Designing a nanobody against a Pseudomonas DUF6957 family protein

Target, a DUF6957 family protein from Pseudomonas: MSQRFPQKPYCLIRDWTIFHIEVTADELSKVHATGQLPMVVFAHSVAEDSQGRFERGDWVRSTMCTSFNEGVLFETRNTVYALIGPGHEQPATLKEVFSFC

Starting nanobody, numbered sequentially rather than by an antibody scheme: QLQLVETGGGLVKPGGSLRLSCVVSGFNIRDYFMAWVRQAPGKELEWVSTIDPEFGFAYYEDSVRGRFTISTDNAKNTLYLQMSSLKPEDTAVYYCARRGKILSPRYAGLDPWGQGTQVTVSS

Computed backbone of the complex, before any changes:
Amino acid sequence: MSQRFPQKPYCLIRDWTIFHIEVTADELSKVHATGQLPMVVFAHSVAEDSQGRFERGDWVRSTMCTSFNEGVLFETRNTVYALIGPGHEQPATLKEVFSFC
Amino acid sequence: QLQLVETGGGLVKPGGSLRLSCVVSGFNIRDYFMAWVRQAPGKELEWVSTIDPEFGFAYYEDSVRGRFTISTDNAKNTLYLQMSSLKPEDTAVYYCARRGKILSPRYAGLDPWGQGTQVTVSS
């Protein structure tokens, strides 16, 4: 019935941008070794979060992608982001994405 | 209880080296970005370096690039900063901190600072 990963937390997001992270060959190998892709999604507006981690209207940036279904579901280790409405994709450097330390 | 404890500071002459450590308890550093920041007397906080312990990606402020190396020992839950070719302008209190890997308004600020460790570079 309600079981495993079909019940993974969901986050509906609007005004989203997928960042394709520019990585070296060595960096790509590290990302792939964990079952991930060098991609994150940023959204200006959360529409709904199944676990209440984010309020409506919050912005969010995800962790790295584990799976991406062409413009619909952006999956990460712990969250499935459902992409609502139009969005964009663009390249980014590791520094641009992660320098928010 | 979350705790970050910085050690390894001290007085060193220009050109010298120091290794700072940050022992973390209460969370696994692998799950966060970990950072070093510093504050010199009378100045604002300055970001020094950040690492993603899961992938080993490290980033440095320009004035320390090539002289400082950030690293982790995930098994010991410890963050390090190896400082070499130290200069008087590196004099500051150095703090370690964490930041969530998912960012949002509820996770945008830097989480727990330790008490810091003093580094003094003086002839």

Every structure and effect on binding described here is computed, not measured.

Problem: What does I102E+L103D+Y107R, in the binder's CDR3, do to the starting design?

Solution: Predicted affinity is lower, so the start remains the reference, the best design so far. I102 and Y107 originally rest against target F54, and L103 against target W59, R61 and F100. With all three charged, the binder cannot be placed reliably, and no single mutation can be blamed.

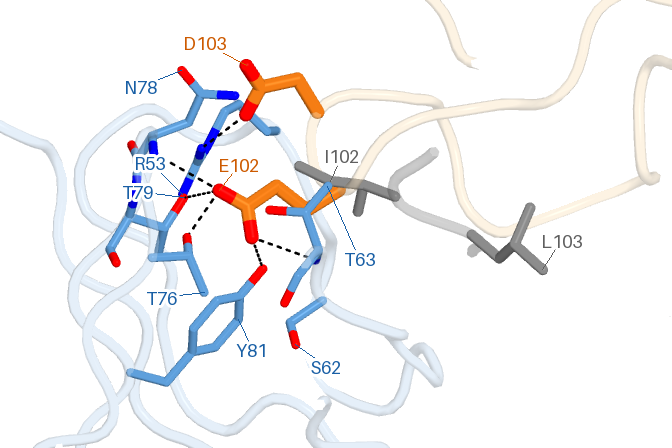
I102E and L103D near target R53, T63 and Y81, with old side chains gray, new ones orange and target residues blue. Dashes in these pictures mark polar contacts in a single prediction; some don't hold up in repeat predictions, and the text doesn't count them.

Problem: How does Y107R fare alone?

Solution: It is a poorer predicted binder and is dropped. Losing the aromatic contact with target F54 may be the cost in this setting, though the variant's position is uncertain.

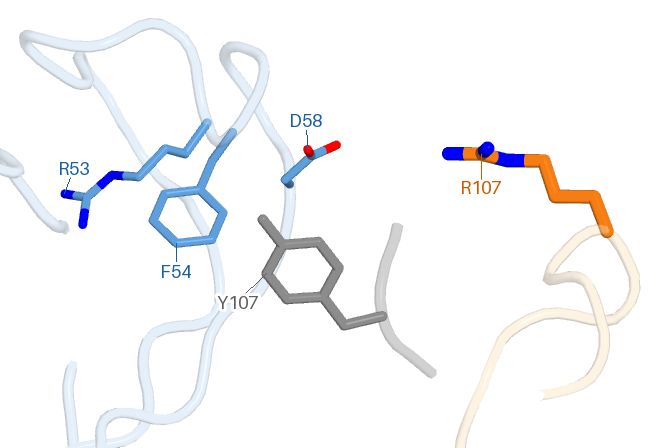
Y107R overlaid on the earlier pose, with target R53, F54 and D58.

Problem: What about F55E+P105I+L110T, spanning CDR2 and CDR3?

Solution: The modelled interaction gets much weaker, and the reference stands. Binder F55 normally lies against target K30, V31, T34 and M64, and P105 against target D58 and W59, while L110 has no consistent partner. A charge may suit the largely nonpolar patch around F55 badly, but no dependable pose emerges and the mutations are not separated.

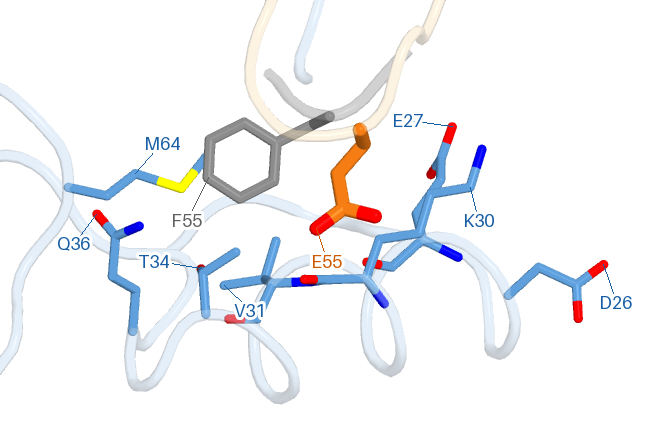
F55E overlaid on the earlier pose, with target K30, V31, T34 and M64.

Problem: Does R99K in CDR3 matter?

Solution: The predicted effect is positive, and this variant becomes the reference. Lysine keeps arginine's hydrogen bond to the backbone of target F100 but no longer packs against that residue. Binder Y59 also loses target F98, and binder A108 loses target W59. These losses do not explain the gain.

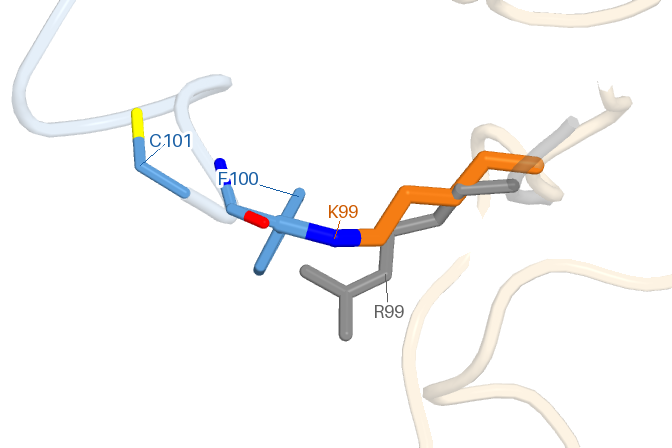
R99K with target F100 and C101.

Problem: What follows from Y59F+S104I+Y107M, in CDR2 and CDR3?

Solution: The set is predicted to be severely damaging and is discarded. In the reference, binder Y59 touches target L94, while S104 and Y107 both meet target F54. The variant has no trustworthy pose, so the cause stays open.

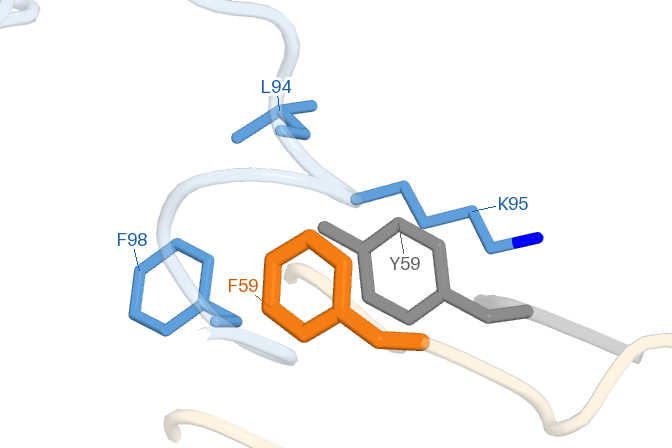
Y59F with target L94, K95 and F98.

Problem: How does G100Y+I102E+Y107R in CDR3 compare?

Solution: It is a better predicted binder, and all three mutations join R99K in the reference. Like isoleucine, E102 touches target F54, but it adds a salt bridge to target R53 and hydrogen bonds to target T79 and Y81. R107 only grazes target R53 and F54, and binder position 100 has no steady contact before or after. The glutamate is a plausible contributor, but the gain belongs to the set.

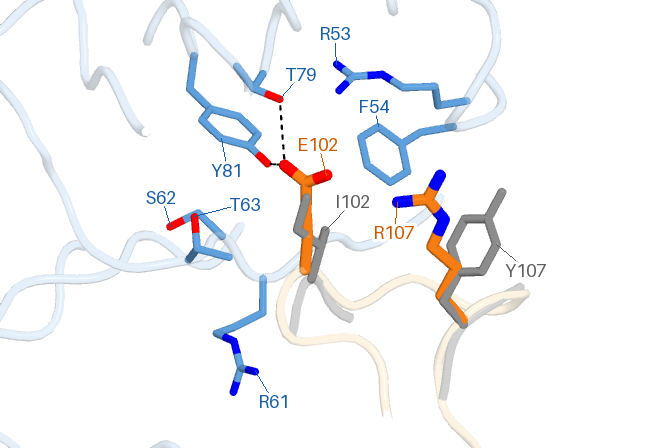
I102E and Y107R with target R53, F54, T79 and Y81.

Problem: What does a larger CDR3 side chain, L103W, do?

Solution: Predicted affinity is about the same, so leucine stays. Tryptophan retains the packing against target W59 and R61 and the backbone hydrogen bond to R61, and also reaches target S99. Binder E102 meanwhile loses its salt bridge and hydrogen bonds, so gains and losses may cancel.

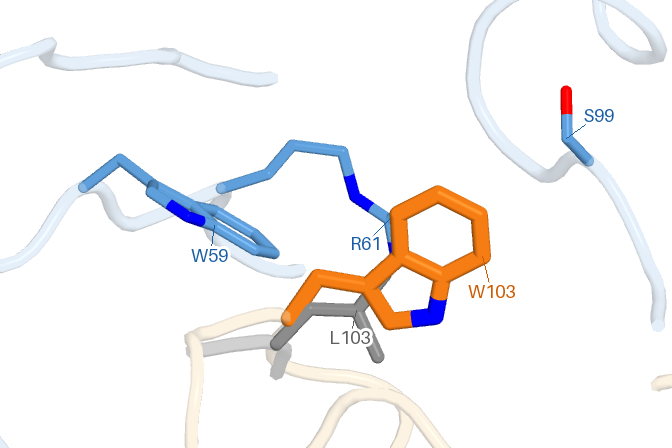
L103W with target W59, R61 and S99.

Problem: What if F55Y adds a hydroxyl in CDR2?

Solution: The predicted effect is negative, and phenylalanine is retained. Tyrosine still meets target V31, T34 and M64, but exchanges target K30 for Q36. The extra polar group may fit this patch poorly.

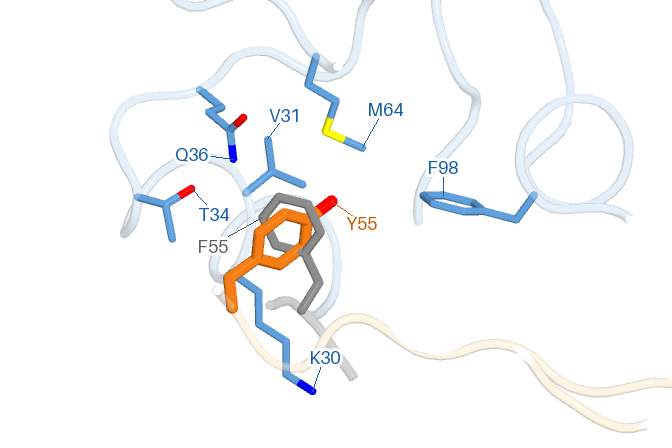
F55Y with target K30, V31, T34, Q36 and M64.

Problem: What comes of P105S in CDR3?

Solution: It is predicted to be tolerated, with no clear gain, and is not adopted. Serine stays against target D58 and W59 and adds hydrogen bonds to W59, while binder R106 gains a salt bridge to target D58. These bonds may only repay the loss of proline's rigidity.

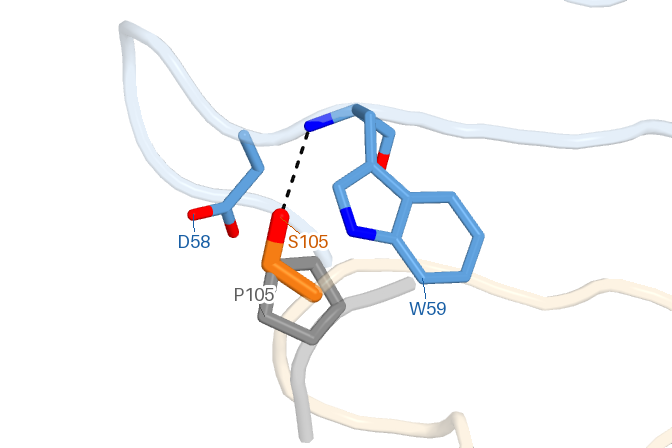
P105S with target D58 and W59.

Problem: What happens when E102R reverses a CDR3 charge?

Solution: Predicted affinity is far lower, so glutamate stays. Arginine cannot reproduce the salt bridge to target R53, and the complex loses any well-defined arrangement. Repulsion from R53 and added bulk are likely reasons.

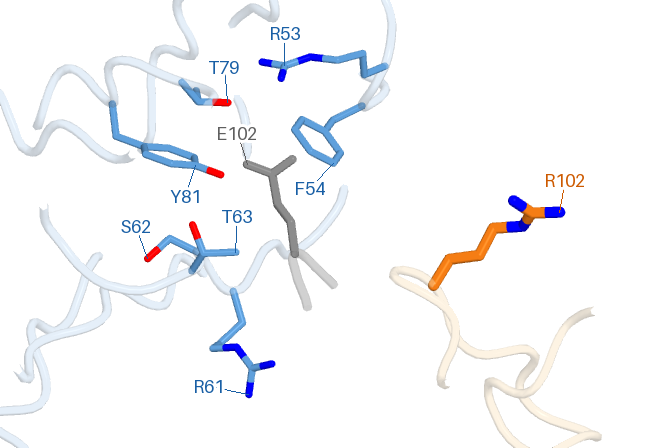
E102R overlaid on the earlier pose, with target R53, F54, T79 and Y81.

Problem: Does F33W in CDR1 make a difference?

Solution: The modelled interaction is essentially as strong as before, and the reference is unchanged. The larger ring keeps target F98 and trades target F100 for R61 and V97, apparently an even exchange.

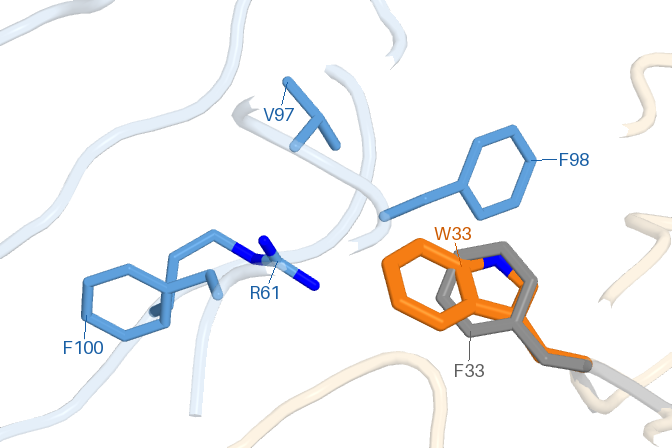
F33W with target R61, V97, F98 and F100.

Problem: How does F55I in CDR2 fare?

Solution: The predicted effect is neutral, and the mutation is not carried forward. Isoleucine holds on to target K30, V31 and M64, though not T34. Taken with F55Y, this suggests that nonpolar character matters more here than an aromatic ring.

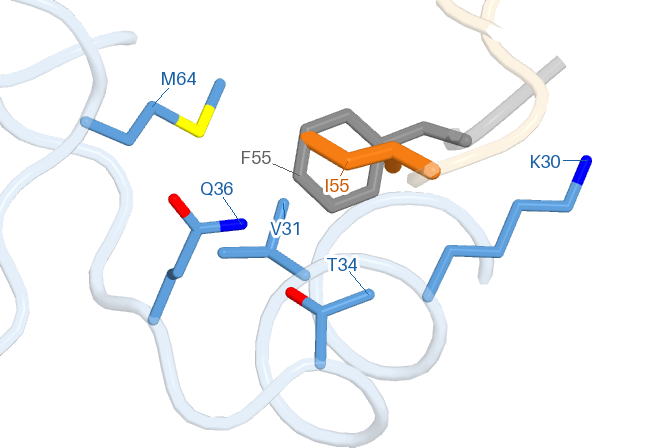
F55I with target K30, V31, T34 and M64.

Problem: What about E102S in CDR3?

Solution: This variant is a poorer predicted binder and is set aside. Serine touches only target S62, giving up glutamate's contacts with target R53, F54, T79 and Y81. It probably lacks the reach and charge that suit this site.

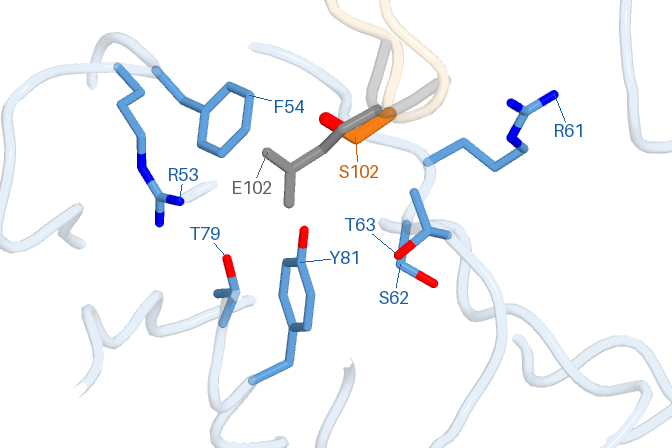
E102S with target R53, F54, S62, T79 and Y81.

Problem: What does L103D in CDR3 do to the current reference?

Solution: Predicted affinity is much higher, and the variant becomes the reference. Aspartate preserves leucine's packing against target W59 and R61 and the backbone hydrogen bond, and adds a salt bridge to R61. That pairing probably drives the gain, even as binder E102 loses its bonds to target R53 and T79. Context matters, because I102E+L103D+Y107R is predicted to be damaging when R99K and G100Y are absent.

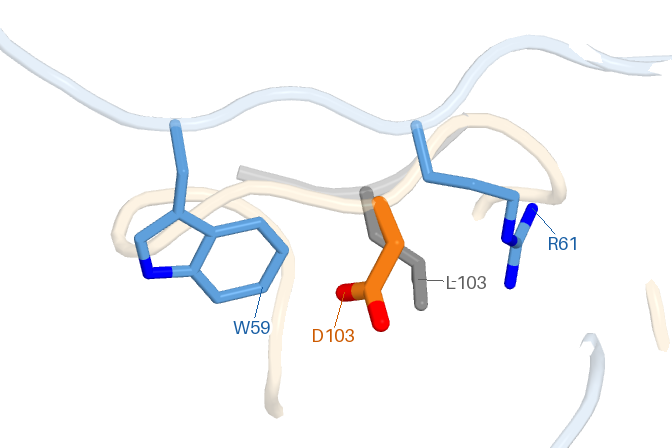
L103D with target W59 and R61.

Problem: What results from F33K+Y59M+R106H, one mutation in each CDR?

Solution: The predicted effect is strongly negative, and none is kept. In the reference, binder F33 meets target F98 and F100, Y59 meets target L94 and F100, and R106 bonds to target E55 and the G52 backbone. Disturbing both aromatic packing and a salt bridge may be too much, but there is no reliable pose to confirm this.

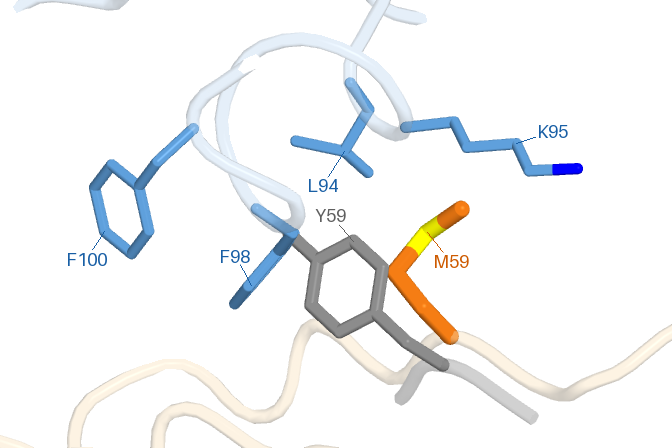
Y59M with target L94, K95, F98 and F100.

Problem: How does F57M in CDR2 compare?

Solution: The modelled interaction gets weaker, so phenylalanine remains. Methionine keeps target E27 and L94 but swaps K30 and V31 for V23 and M64. Binder F33 and W47 also lose target F100, and W47 loses target C101, suggesting that the rigid ring helps seat neighboring residues.

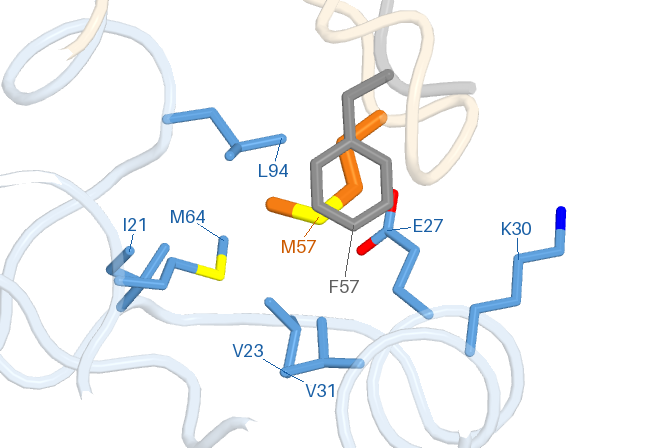
F57M with target V23, E27, V31, M64 and L94.

Problem: What is the effect of Y59R in CDR2?

Solution: It is predicted to be damaging and is not adopted. Arginine still touches target F100 but moves from target L94 to K95. Replacing a nonpolar contact with a like-charged neighbor may account for the loss.

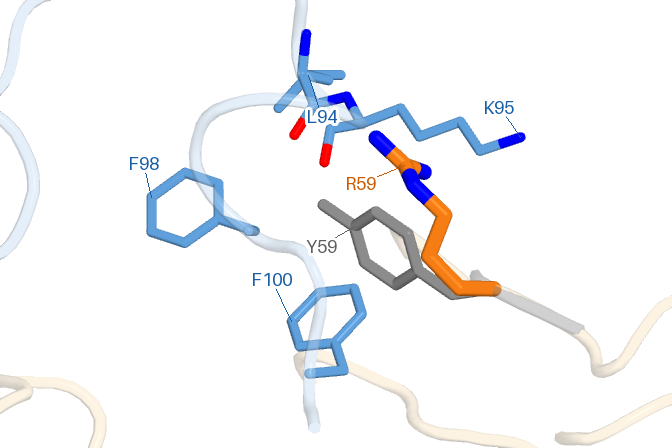
Y59R with target L94, K95 and F100.

The best design overall, a far better predicted binder than the start, carries R99K+G100Y+I102E+L103D+Y107R and has a confidently modelled interface: QLQLVETGGGLVKPGGSLRLSCVVSGFNIRDYFMAWVRQAPGKELEWVSTIDPEFGFAYYEDSVRGRFTISTDNAKNTLYLQMSSLKPEDTAVYYCARKYKEDSPRRAGLDPWGQGTQVTVSS

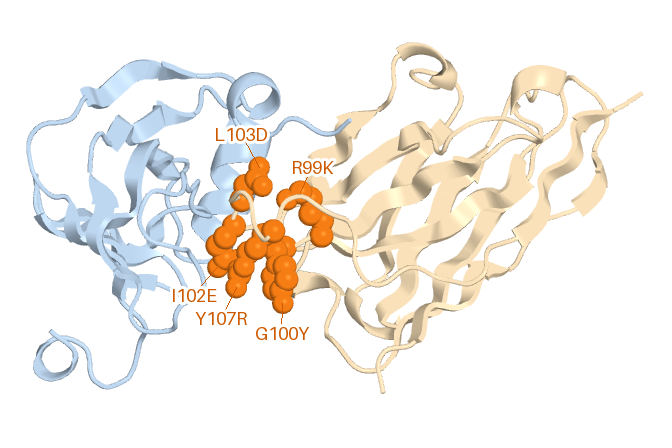
The final complex, with the target pale blue, the binder pale orange and side chains that differ from the start as orange spheres.

The predictions favor a binder that combines well-placed CDR3 charges with nonpolar packing. In CDR3, they favor aspartate at 103, paired with target R61, and glutamate at 102, against target F54 and T63. This preference is seen alongside binder K99, Y100 and R107, and should not be assumed without them. Binder R106 and E54 form salt bridges to target E55 and R77 respectively, though neither is tested alone.

For packing, the predictions favor aromatic residues at binder positions 33, 57 and 59, which together cover target V31, L94, F98 and F100, and phenylalanine or isoleucine at 55, against target V31 and M64. They argue against arginine or serine at binder position 102, tyrosine at 55, methionine at 57 and arginine at 59. Extra bulk at 33 or 103, or extra hydrogen bonds at 105, brings no predicted benefit.